Mutating a minibinder against a Myb-like protein from Rhizophagus irregularis

The target is a Myb-like domain-containing protein from the fungus Rhizophagus irregularis, or possibly one domain of it.

Target sequence: MGKVIKKTRKINKIDKTIDIAGKKTIIEHMNEWEKRGKVSKTPFADLSKKLKVRFNFAPKAICDYWWNILDPRIDHSPFSQEEKNYIYEWIGRYKEMNDGIIPWTNLQSEISNLGKFRSRNDLKNIWNAKKRQLEVKNSALENFDNGDELKYGTINVENVIEDKGIQSIFNSFSTIYNDG

Its site is a largely helical surface of mixed charged and hydrophobic side chains, facing a three-helix binder of 69 residues.

Starting binder: MKILPPEEVEGAVRVLYELAENLGDNPKLAVEIFSAAYILRRNPNVSPEDREKIRRIMEKLKRIYKAAQ

The two are predicted to dock like this:
Amino acid sequence: MGKVIKKTRKINKIDKTIDIAGKKTIIEHMNEWEKRGKVSKTPFADLSKKLKVRFNFAPKAICDYWWNILDPRIDHSPFSQEEKNYIYEWIGRYKEMNDGIIPWTNLQSEISNLGKFRSRNDLKNIWNAKKRQLEVKNSALENFDNGDELKYGTINVENVIEDKGIQSIFNSFSTIYNDG
Amino acid sequence: MKILPPEEVEGAVRVLYELAENLGDNPKLAVEIFSAAYILRRNPNVSPEDREKIRRIMEKLKRIYKAAQ
């Protein structure tokens, strides 16, 4: 496996096929669905039928397209290294606290509170790239038996921004320890 | 990450211990203290004794958090 796996990162077939009017139809439908309180339990099947005149899109494909690409709230800008570092640290903490289970909806909410709404798929992709990086690094370091060194090495490169946030927490609680 | 001097690490561990002992049933604060402990654990100046204290603090906070879920 010496290459990038493109299974879910291939060009989205709906995005290549759909036109501006079709995108507008999806956006208007989803906005109306939310405005009406999400009454329909099958909004994407409804969309599939509505679009059938011009397009043969399966409901699941429209669902994936909306939540990962088309929703106007999604910030499509590249992730900065500072954003990536926040994501890695957040996942490390909550995964450990939550018995290995990553609460993706909570991460999405936290990132949104920082000012950028990211799709869950993009967040998962950031983490999956980091996991593969760590797995390669762990395999190279198994002779050392130093799990904390891997975290330390990562911290030295990626933690400048996170350390400022963490330092604020310690400053709030440890004023008496910084008697300098 | 700032590398804290050993005396600051020891002081930070003491603060976290006191916070965890006096936390009660506040799971939101438990997450915050857990996060600070998680980050402190990675500091290279953490002694083996302090690492074990941090481990016990984190396990207690995890139990408080999970009990509230």

The binder's second helix initially lies along target Glu89, Arg93, Glu96 and Met97, with the other two helices adding flanking contacts. All structures and binding effects here come from computation, not experiment. Each mutant is compared with the baseline, the best design so far.

1. A12E changes a helix 1 alanine that grazes target Phe170. The mutation is predicted to be damaging, and the mutant has no reliable pose. A carboxylate is probably a poor neighbour for the aromatic ring, which cannot compensate it for lost water.

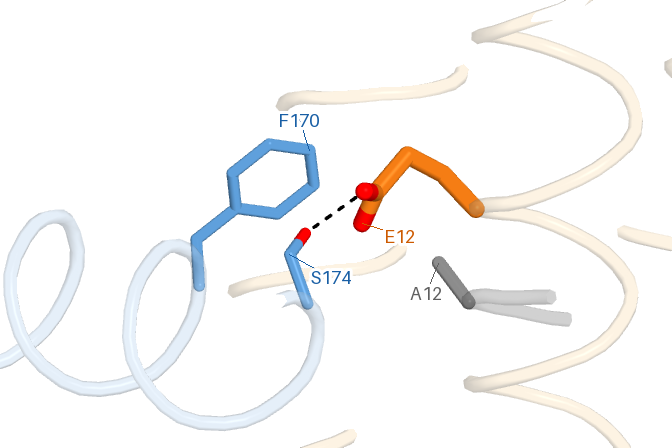
A12E beside target Phe170 and Ser174, with the old side chain gray, the new one orange and target residues blue. Dashes in these pictures mark polar contacts in a single prediction; a bond that most other predictions lack is treated as absent in the text.

2. A12F revisits that alanine, while I39Y replaces a helix 2 isoleucine resting on target Ile166. The pair is predicted to be advantageous and becomes the baseline. In a shifted pose, Phe12 packs against target Phe170, and Tyr39 lies on target Arg93 and hydrogen-bonds to both it and Glu89. Either could explain the gain: one matches ring with ring, and the other brings a hydroxyl to charged partners.

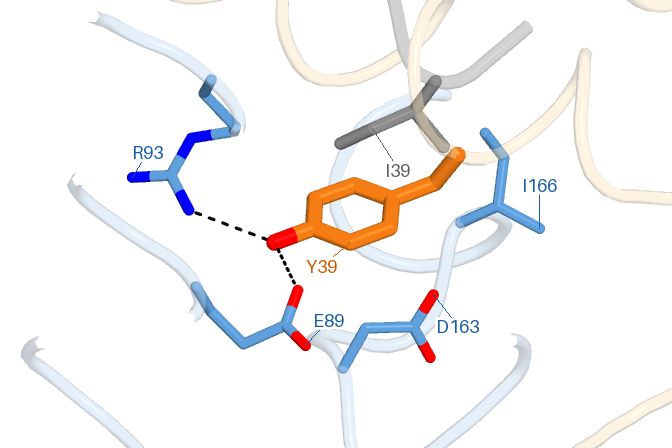
I39Y with target Glu89, Arg93, Asp163 and Ile166.

3. F34Y adds a hydroxyl to a helix 2 ring lying against target Glu96 and Met97, and Y39I removes the tyrosine bonded to Glu89 and Arg93. This combination is predicted to be severely damaging. No dependable pose emerges. Isoleucine cannot make the tyrosine's hydrogen bonds, and the hydroxyl at 34 may fit badly, but the two effects cannot be separated.

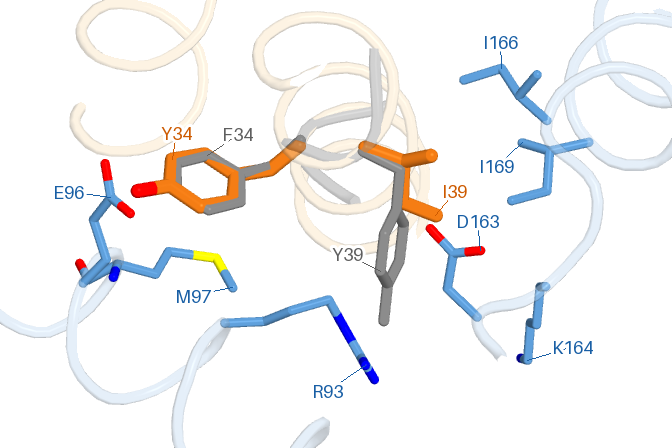
Y39I and F34Y among target residues including Arg93, Glu96, Met97 and Ile166.

4. V31F and A36Q both fall in helix 2, where the valine contacts target Tyr94 and Met97 and the alanine contacts Ile169. Together they are predicted to be advantageous, and both are carried forward. Phe31 reaches target Trp90 and Arg93 as well as Tyr94 and Met97, whereas Gln36 only brushes Ile166 and Phe170. As the binder resettles, its Ser35 packs on Arg93 and its Tyr65 hydrogen-bonds to Tyr94, although the Arg42 and Lys62 salt bridges to target Glu89 and Asp99 are lost. Better filling of an aromatic patch is a plausible reason, but Gln36 may contribute.

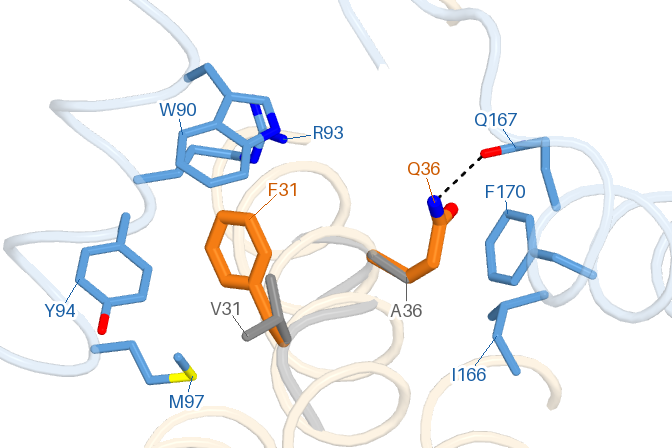
V31F and A36Q with target residues including Trp90, Tyr94, Met97 and Phe170.

5. M58I swaps a helix 3 methionine that just reaches target Glu96. It is predicted to be tolerated, with no gain, so the baseline stands. Ile58 makes no lasting contact, while a shift brings binder Phe34 against target Arg93 and binder Lys62 against Glu96. The methionine's contact apparently matters little.

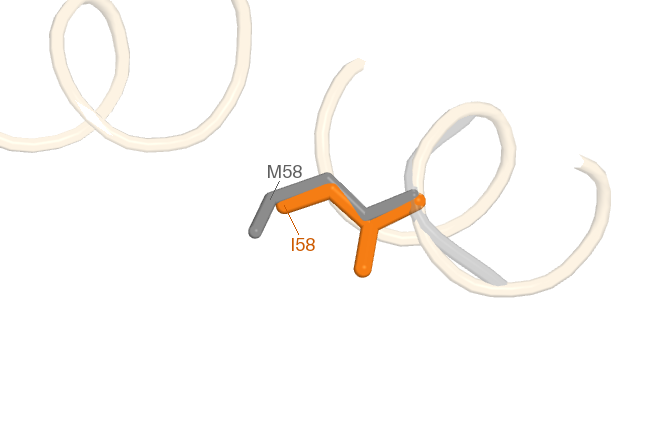
M58I, with no target residue near enough to be drawn.

6. F31M replaces the ring set against target Trp90, Arg93, Tyr94 and Met97, and K66Q a helix 3 lysine skimming Asn98. Here the predicted effect is heavily damaging, leaving the binder's placement uncertain. Flexible methionine probably cannot stand in for a broad, rigid ring, though losing the lysine's charge may also count.

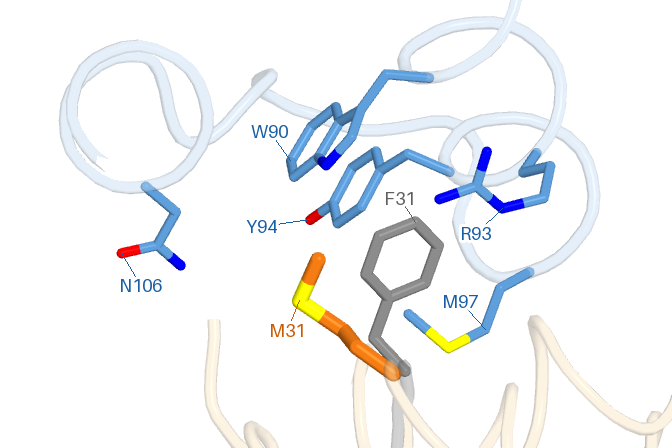
F31M beside target Trp90, Arg93, Tyr94, Met97 and Asn106.

7. S35I and Y38M alter successive turns of helix 2. The serine hydrogen-bonds to and packs on target Arg93, and the tyrosine lies against Arg93 and Glu96. The mutant is predicted to be strongly damaging and cannot be placed with confidence. It removes a hydroxyl and a ring from around the arginine, and the branched isoleucine may also crowd it.

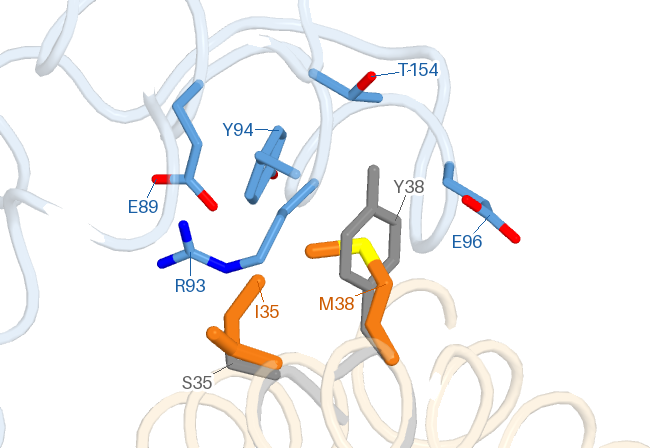
Y38M and S35I near target Glu89, Arg93, Tyr94 and Glu96.

8. F31V and Y39I restore two starting residues, replacing the ring beside target Trp90 and Tyr94 and the tyrosine bonded to Glu89 and Arg93. The double reversion is predicted to be very damaging, again without a reliable pose. Loss of both aromatic anchors is the likely cause. The starting binder does adopt a pose with Val31 and Ile39, so their effect may depend on the residues at 12 and 36.

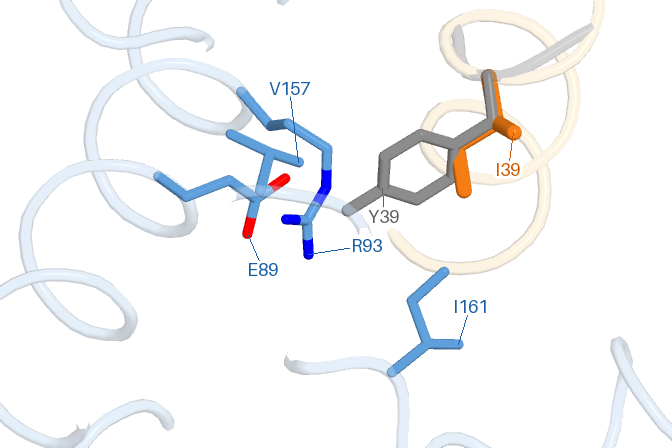
Y39I with target Glu89, Arg93, Val157 and Ile161.

9. G11Y puts a large side chain on a helix 1 glycine in faint contact with target Tyr177. The prediction is that it is tolerated but neutral, and it is not kept. The pose shifts and Tyr11 only grazes target Phe170, presumably burying too little surface to help.

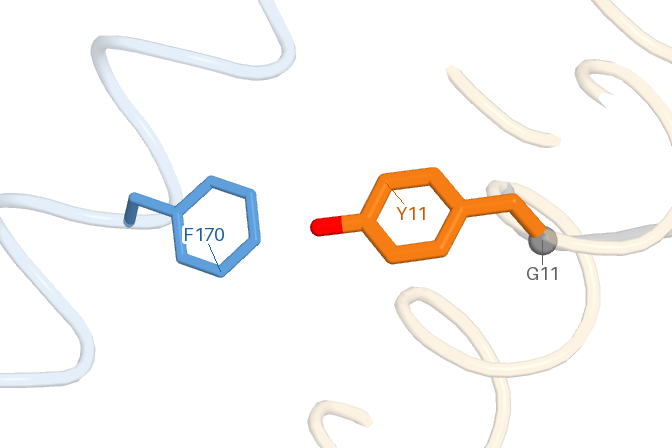
G11Y near target Phe170.

10. E8F changes a helix 1 glutamate with no persistent target contact, and K62R a helix 3 lysine packed on target Met97. Both together are predicted to be tolerated, leaving the baseline unchanged. After a shift, Phe8 brushes target Phe173, and Arg62 keeps the Met97 contact while hydrogen-bonding to the backbone of Glu96. That bond may be too exposed to water to add much.

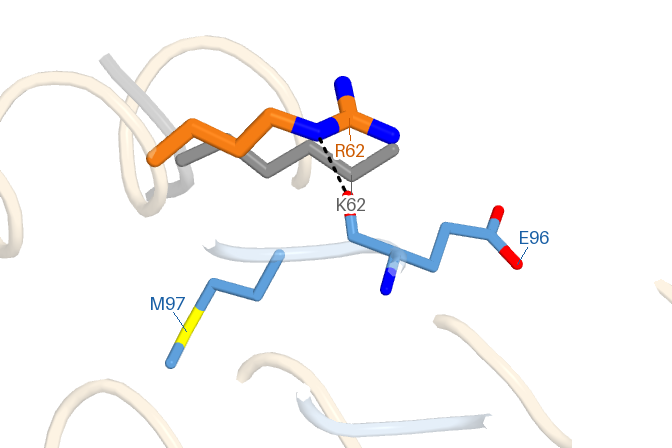
K62R with target Glu96 and Met97.

11. E7Q neutralises another helix 1 glutamate without a steady partner, while K62A shortens the lysine on target Met97. This mutant too is predicted to be tolerated without improvement, and is set aside. Gln7 makes no steady contact, Ala62 still touches Met97, and binder Lys66 now packs on target Asn98. Position 62 seems to need neither length nor charge.

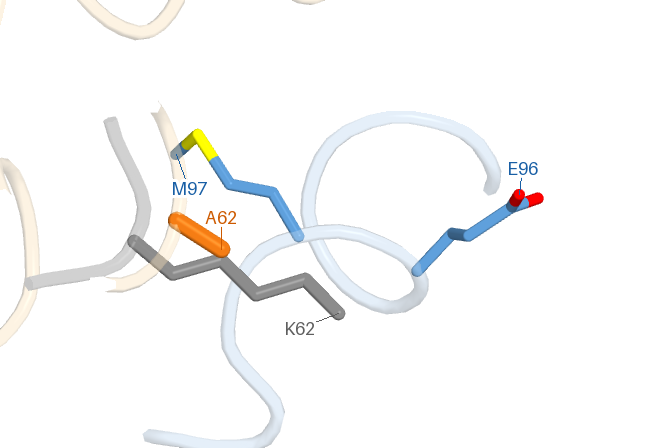
K62A with target Glu96 and Met97.

12. Y65W enlarges a helix 3 tyrosine that hydrogen-bonds to target Tyr94 and packs on Tyr94, Met97 and Asn98. The change is predicted to be damaging. Trp65 keeps all three packing partners but loses the hydrogen bond, and the pose moves. Binder Lys62 and Lys66 gain salt bridges to target Asp99, which apparently do not make up for the missing hydroxyl or the altered fit.

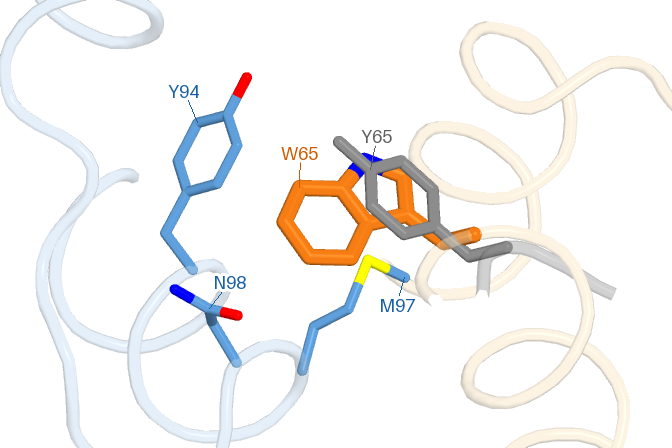
Y65W against target Tyr94, Met97 and Asn98.

13. A30V enlarges a helix 2 alanine that has no steady contact with the target. Valine is predicted to be advantageous, giving a new baseline. It touches target Met97 only lightly, too little to explain the gain clearly. The pose shifts, so it may help seat the neighbouring Phe31.

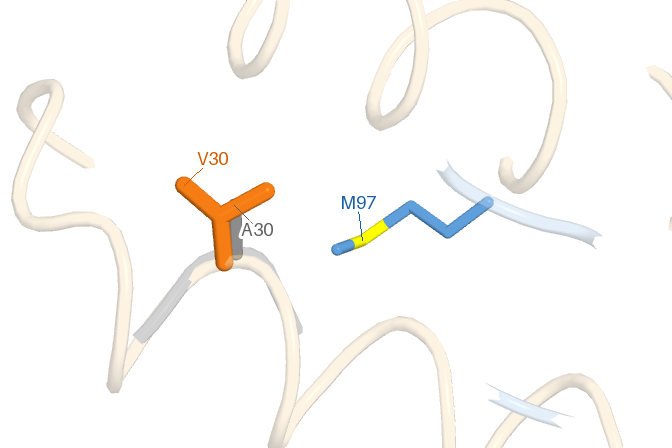
A30V beside target Met97.

14. M1L changes the binder's first residue, in a loop with no stable target contact, and Y65Q replaces the tyrosine bonded to target Tyr94. The predicted result is damaging. Leu1 still has no steady partner, and in the shifted pose Gln65 retains Met97 and Asn98 but loses Tyr94 entirely. As with tryptophan, the missing hydrogen bond is the likeliest cause, although this mutant does not isolate it.

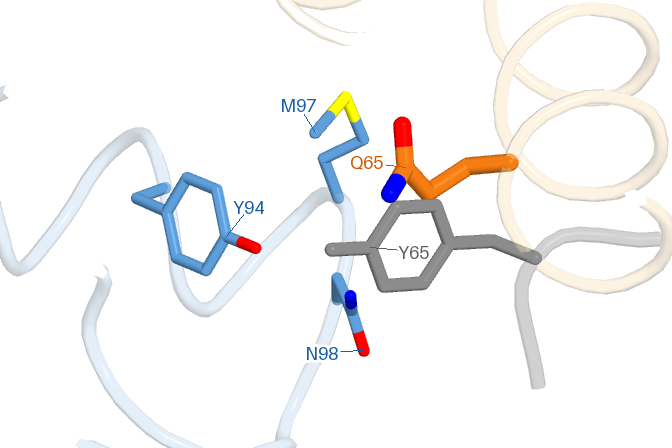
Y65Q with target Tyr94, Met97 and Asn98.

15. F31V and Q36A undo mutant 4, removing the ring on target Trp90, Arg93, Tyr94 and Met97 and a glutamine that now grazes Tyr177. Reverting them is predicted to be severely damaging. Val31 keeps only Met97, and the binder moves, losing Ser35's packing on Arg93 and Tyr65's bond to Tyr94. Ala36 settles on target Ile169 and Phe170, while binder Phe12 and Lys2 gain contacts with Phe170 and Asp163. These flanking contacts seem a poor exchange for those at the centre.

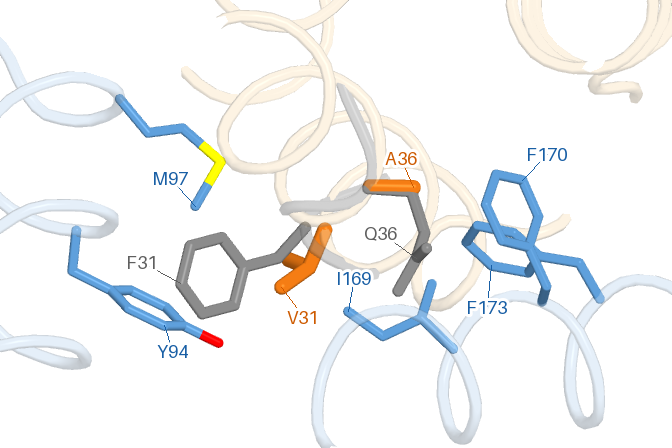
F31V and Q36A with target Tyr94, Met97, Ile169, Phe170 and Phe173.

The best design is mutant 13, carrying A12F, A30V, V31F, A36Q and I39Y. It is predicted to bind far better than the starting binder, with a confidently modelled interface.

Final binder: MKILPPEEVEGFVRVLYELAENLGDNPKLVFEIFSQAYYLRRNPNVSPEDREKIRRIMEKLKRIYKAAQ

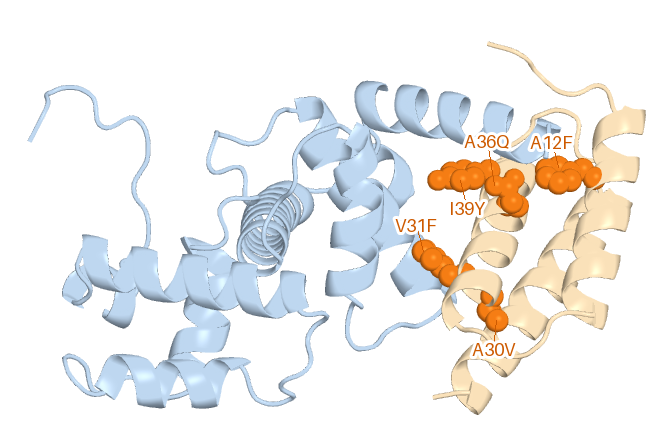
The final complex, with the target pale blue, the binder pale orange and side chains that differ from the start as orange spheres.

The predictions favor a binder whose second helix covers the target from Glu89 to Met97 with aromatic side chains. Phenylalanine at 31 spans target Trp90, Arg93, Tyr94 and Met97, and tyrosine at 39 hydrogen-bonds to Glu89 and Arg93. Between them, Phe34, Ser35 and Tyr38 enclose Arg93, Glu96 and Met97. All five were tested only in paired mutations, so their individual shares are uncertain. At the edges, binder Arg41 forms a salt bridge with Glu96 and Lys28 packs on Asn106.

The predictions also favor valine over alanine at 30, and tyrosine at 65, where it hydrogen-bonds to target Tyr94. Binder positions 7, 8, 11, 58 and 62 appear permissive. They argue against glutamate at 12, near target Phe170, against aliphatic replacements for the central rings, and against giving up contacts with Arg93 and Tyr94 for peripheral packing or salt bridges.